Interviewer: The target is a DUF3168 domain-containing protein from Acinetobacter, with this sequence: MLIIPLYDLCAANAELSALLSDGVGLRVGEFDASNTEGTPYVCWQIINANPEQYLSGGSDMDSLYVQIDVYAKTKADARNIAREVRKVIEEDCTIEAFTGCELEQETNLYRIRIDSRWLEEP

The starting minibinder is: NGPNDPINKEELARYLRAFFDEAEELRDQFKRAVRAGDPARAARVEQQMEEAEDRLGRVQARLR

In silico complex, binder last:
């Protein structure tokens, strides 16, 4: 089930399409890094922990908190992809944090993480 | 002084926007250094990017 439009937003961007294409589609999906064949790729996961929603009038059910991870073999590729991902999502979500490029030991890939909050469709 | 403080969220949003603006400028500087065949300048730009990422990380740790 597609909950946020990340795939479609990336596909509409020429640079991301070129960088993330595997020839059939884009390496963009709701999964963890261990399930992806090939690099670079973008994955996202829903997280449900922001208690400030209760303080602002109980709109918690209208928001999804999503971590978006960019994985690549080089820092340059990770940064280029994350920059373009930020641009394609920024009008559809609120970006709440950005973790710069770090080498993830388990995958031996560079990772950049964007923490985002999306409004659910009614 | 927690992650739900509206003043901290507003300040964090300003730092994030400033960071994204700086990252765009550094990308342009990096592309120019590569196009000029100047690997030392390209390496300095990459270091500036790492420093910008580190500064944002410290701000986020303080404000979140």

Nothing here has been made or measured; all structures and outcomes are predictions.

What does changing the binder's methionine 49 to glutamine do?

Designer: The mutant ranks better and becomes the template. Either side chain, on helix 2, rests against target Arg79. Elsewhere, binder Phe30 gains contact with target Ala76, while binder Glu50 loses its salt bridge to target Lys75. A polar amide may suit the charged Arg79 better.

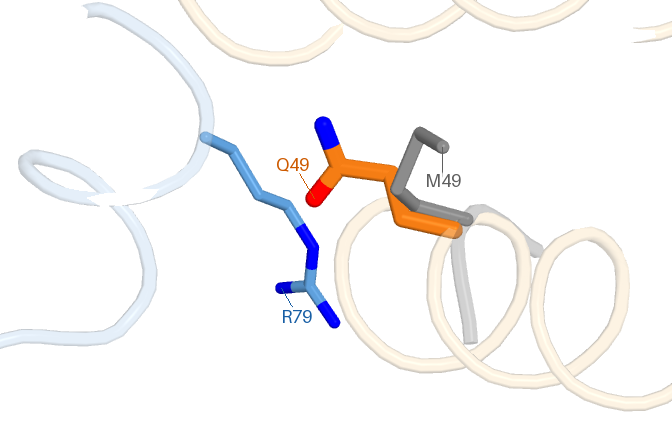
Methionine 49 to glutamine beside target Arg79, with the old side chain gray, the new one orange and the target blue. Each close-up shows one of several predicted models, with close polar atoms joined by dashes; the text follows the consensus of the predictions, so the two can differ.

Interviewer: And glutamine 60 to tyrosine, further along helix 2?

Designer: It comes out far behind in the prediction. Gln60 touches target Ala97 and hydrogen-bonds to the backbone of target Phe98. With tyrosine, the binder cannot be placed reliably, perhaps because the ring cannot reproduce that bond.

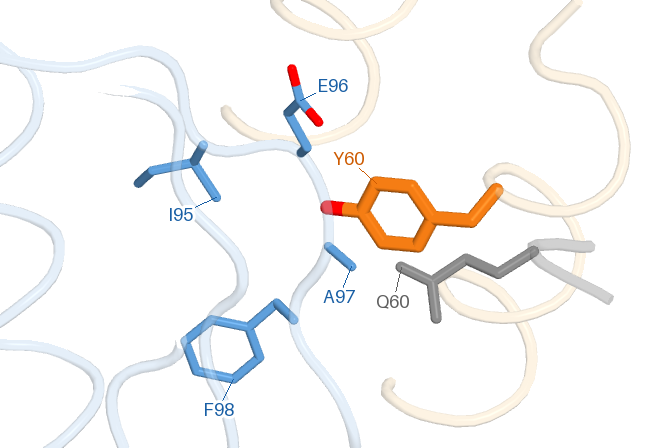
Glutamine 60 to tyrosine, near target Ala97 and Phe98.

Interviewer: On helix 1, what about phenylalanine 20 to tyrosine?

Designer: That ranks worse. Phe20 lies against the target's Arg86, Ile95 and Phe98, and tyrosine loses Ile95, whose hydrocarbon side chain may be a poor neighbour for a hydroxyl. Binder Gln49 gains a hydrogen bond to target Arg79, but binder Arg27 loses its bond to target Asn80.

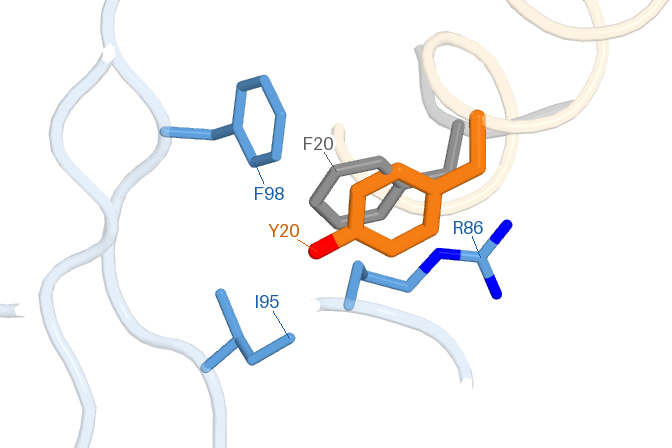
Phenylalanine 20 to tyrosine, with target Arg86, Ile95 and Phe98.

Interviewer: And phenylalanine 20 to glutamate?

Designer: The modelled interaction gets much weaker, and no dependable arrangement emerges. A carboxylate probably cannot replace the ring against the target's nonpolar Ile95 and Phe98.

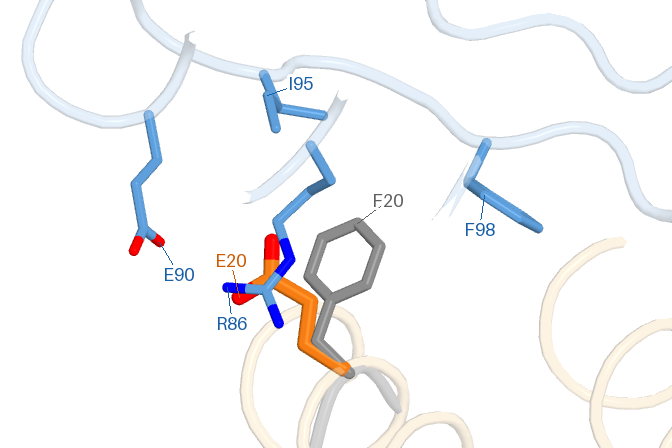
Phenylalanine 20 to glutamate, laid onto the template's pose near target Arg86, Glu90, Ile95 and Phe98.

Interviewer: How does glutamate 24 to aspartate fare?

Designer: It is superior by the score and joins Gln49 in the template. Both acids reach from helix 1 to touch target Arg83 and form salt bridges with it and target Arg86, so the local contacts don't explain the gain. Farther away, binder Arg64 adds a hydrogen bond to the backbone of target Glu96.

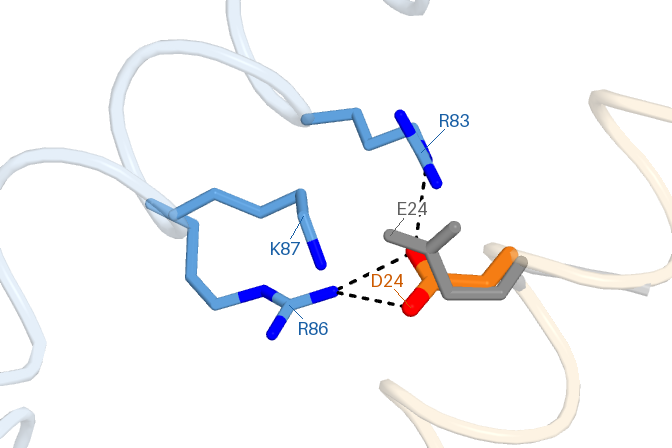
Glutamate 24 to aspartate, facing target Arg83, Arg86 and Lys87.

Interviewer: What happens with glutamate 53 to glutamine, on helix 2?

Designer: It ranks far worse. Glu53 forms a salt bridge with the target's Arg79, touches its Gly100 and hydrogen-bonds to its Cys101 backbone. Glutamine is similar in size but neutral, and the binder's placement becomes uncertain, suggesting that the charge matters.

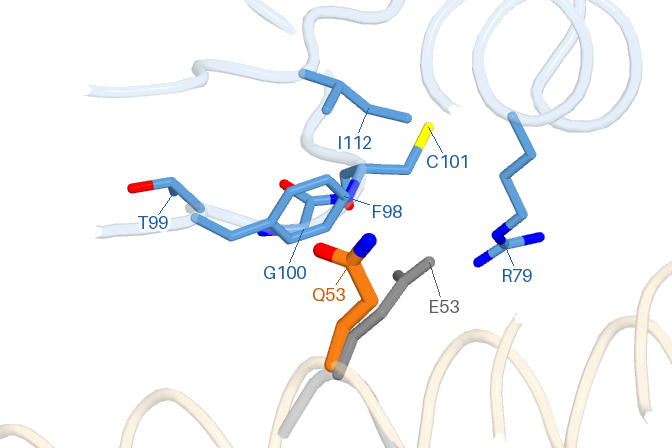
Glutamate 53 to glutamine, overlaid on the template's pose near target Arg79, Gly100 and Cys101.

Interviewer: And glutamine 49 to tyrosine?

Designer: The prediction puts it far behind. Gln49 sits against target Arg79, whereas the mutant has no trustworthy bound structure. The ring may be too bulky here.

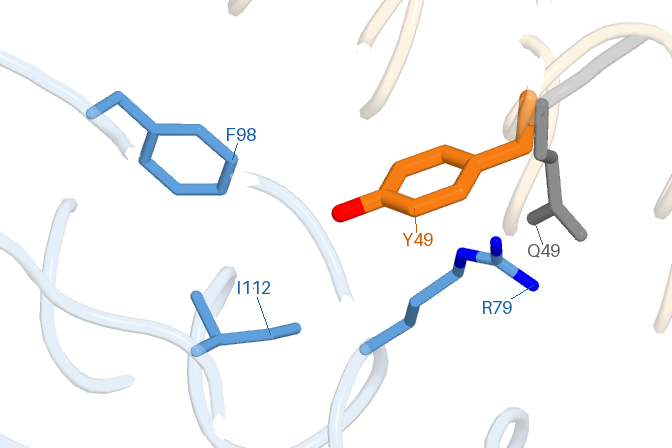
Glutamine 49 to tyrosine, laid onto the template's pose with target Arg79, Phe98 and Ile112.

Interviewer: What about phenylalanine 20 to valine?

Designer: That is far inferior by the score. Valine keeps target Arg86 and Phe98 but loses Ile95, so being hydrophobic seems insufficient without the right shape. Binder Leu16 also trades target Ala97 for Phe98, and binder Arg64 loses its bond to target Glu96.

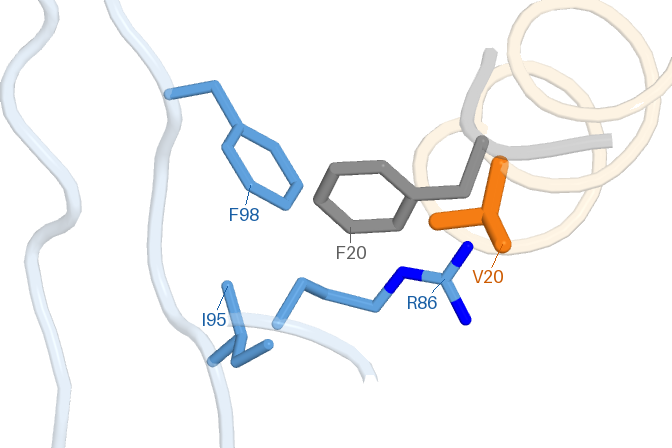
Phenylalanine 20 to valine, beside target Arg86, Ile95 and Phe98.

Interviewer: And next door, phenylalanine 19 to arginine?

Designer: It ranks much worse. Phe19 meets target Phe98, and with arginine the complex cannot be modelled confidently. A flexible, charged chain is probably a poor substitute for that aromatic pairing.

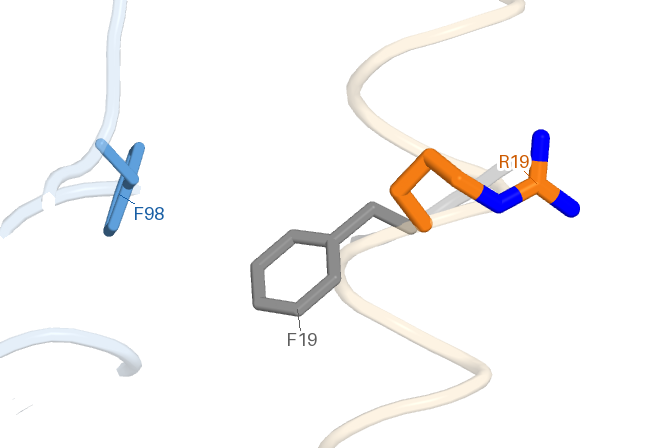
Phenylalanine 19 to arginine, next to target Phe98.

Interviewer: What does glutamate 46 to isoleucine do on helix 2?

Designer: The modelled interaction becomes far weaker. Glu46 only grazes the target's Lys75, Ala76 and Arg79, yet isoleucine leaves the binder without a reliable position. Such light contacts don't explain this, though an acid may help near those positive charges.

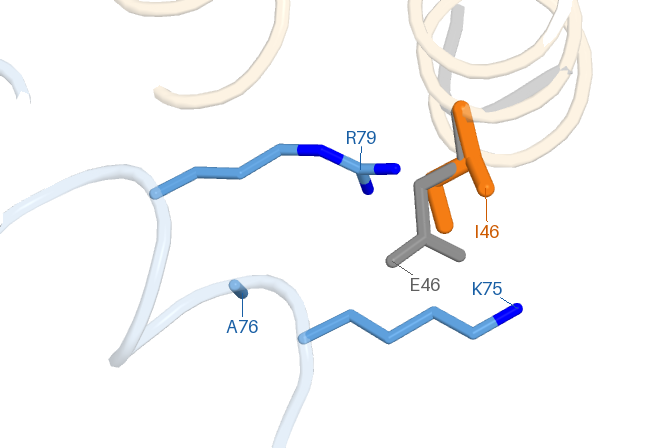
Glutamate 46 to isoleucine, overlaid on the template's pose by target Lys75, Ala76 and Arg79.

Interviewer: How about leucine 16 to glutamine, on helix 1?

Designer: It falls far behind in the prediction. Leu16 nestles against target Glu96 and Ala97, while glutamine merely brushes them and Ile95. Binder Arg64 also loses its bond to target Glu96. This strand appears to prefer a nonpolar partner here.

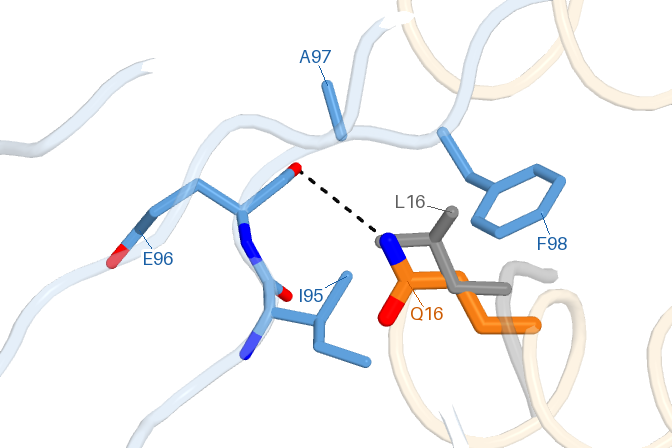
Leucine 16 to glutamine, along target Ile95, Glu96, Ala97 and Phe98.

Interviewer: And arginine 27 to leucine, on the same helix?

Designer: It comes out ahead in the prediction and is carried into the template. Arg27 has salt bridges to the target's Glu15 and Glu84 and a hydrogen bond to its Asn80, but presses against its likewise positive Arg83. Leucine instead packs against target Arg79, Asn80 and Arg83.

Binder Asp28 gains a salt bridge to target Arg83, while binder Asp24 exchanges its own for a backbone hydrogen bond. Binder Lys31 now bonds to target Asn80, and binder Arg64 loses its bond to target Glu96. Less repulsion and the new contacts plausibly outweigh the losses.

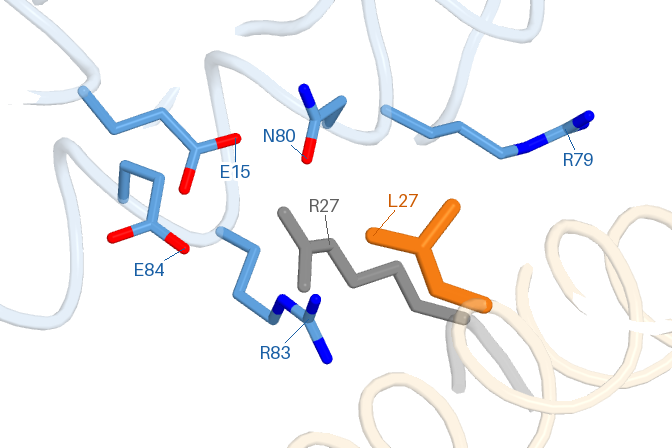
Arginine 27 to leucine, among target Glu15, Arg79, Asn80, Arg83 and Glu84.

Interviewer: What comes of phenylalanine 20 to tryptophan?

Designer: The mutant is inferior by the score. The larger ring keeps target Arg86 and Phe98 but misses Ile95, suggesting a poorer fit, although binder Glu53 gains contact with target Phe98.

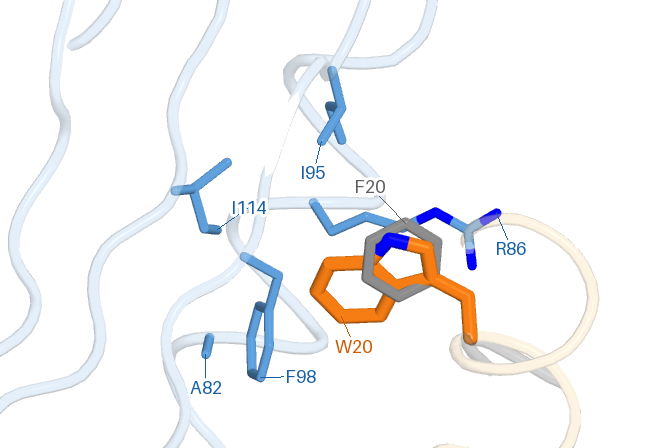
Phenylalanine 20 to tryptophan, with target Ala82, Arg86, Ile95, Phe98 and Ile114.

Interviewer: And phenylalanine 20 to glutamate on this template?

Designer: It ranks worse, though by less than on the earlier one. Glutamate touches target Arg86 and Phe98, and binder Leu16 picks up Phe98 too. Target Ile95 is again lost, which may account for the drop.

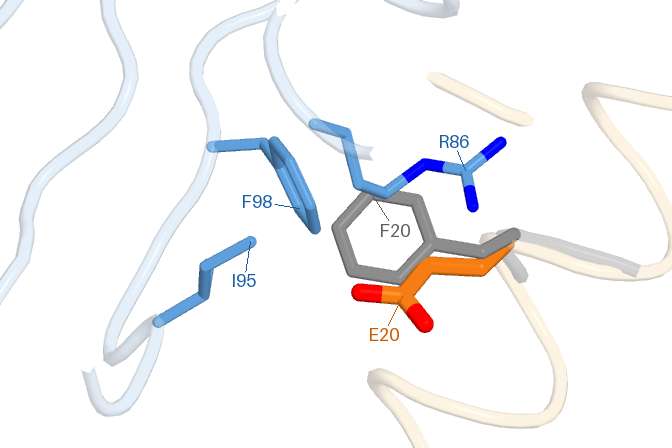
Phenylalanine 20 to glutamate, facing target Arg86, Ile95 and Phe98.

Interviewer: How does glutamine 49 to tryptophan compare?

Designer: The modelled interaction gets much weaker. In this template, Gln49 both touches and hydrogen-bonds to target Arg79. Tryptophan keeps only the packing, and binder Leu27 loses contact with that arginine. As with tyrosine, a large ring seems ill-suited here.

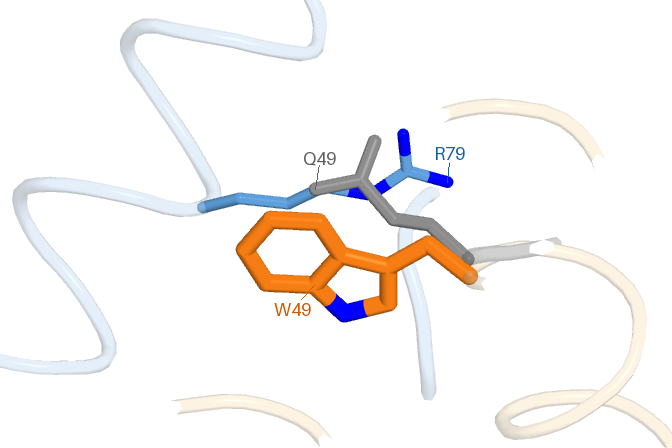
Glutamine 49 to tryptophan, beside target Arg79.

Interviewer: And aspartate 28 to glutamate, on helix 1?

Designer: It ranks about level, so the template keeps Asp28. Either acid forms the salt bridge to target Arg83. Binder Asp24 loses its backbone bond to that arginine, binder Leu27 leaves target Arg79, and binder Lys9 nears the similarly charged target Arg117, with little net effect.

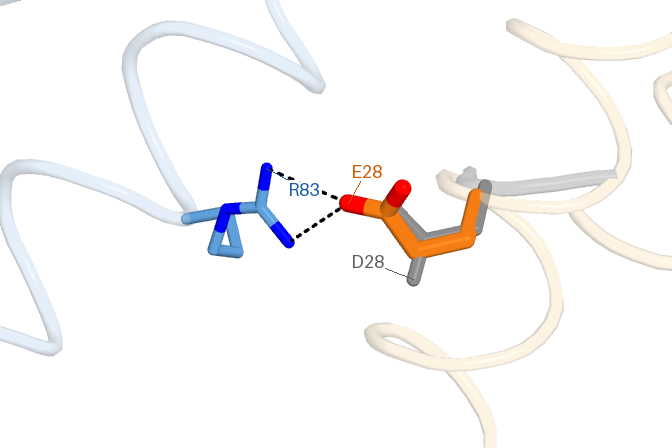
Aspartate 28 to glutamate, next to target Arg83.

Interviewer: Which design ranks best overall?

Designer: The one combining methionine 49 to glutamine, glutamate 24 to aspartate and arginine 27 to leucine. It ranks far better than the start, and its interface is predicted with confidence. Its sequence is: NGPNDPINKEELARYLRAFFDEADELLDQFKRAVRAGDPARAARVEQQQEEAEDRLGRVQARLR

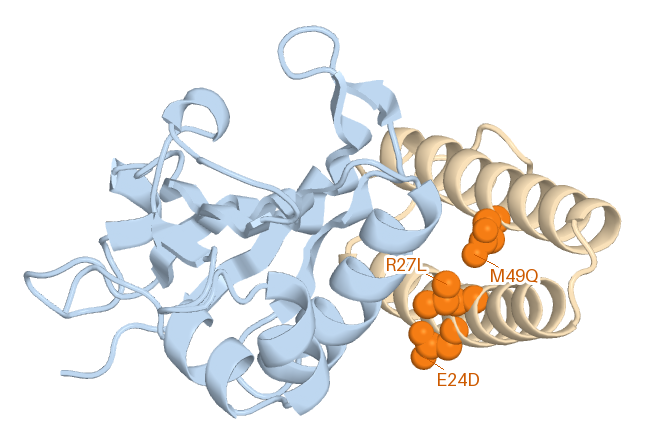
The whole final complex, with the target pale blue, the binder pale orange and side chains that differ from the start as orange spheres.

Interviewer: What does this target want from a binder?

Designer: Along the target's strand from Ile95 to Phe98, the predictions favor nonpolar packing from the binder's Leu16, Phe19 and Phe20, with Gln60 bonding to the backbone. Of the side chains tried at position 20, only phenylalanine is seen packing against target Ile95.

Facing the target helix bearing Arg79, Arg83 and Arg86, they favor binder acids: aspartate at 24, either acid at 28, and glutamate at 46 and 53. Uncharged Leu27 and Gln49 complete that face.

They disfavor large rings at binder positions 49 and 60, polar replacements at 16, 19 and 20, removing the acid at 46 or 53, and arginine at 27 beside the target's Arg83.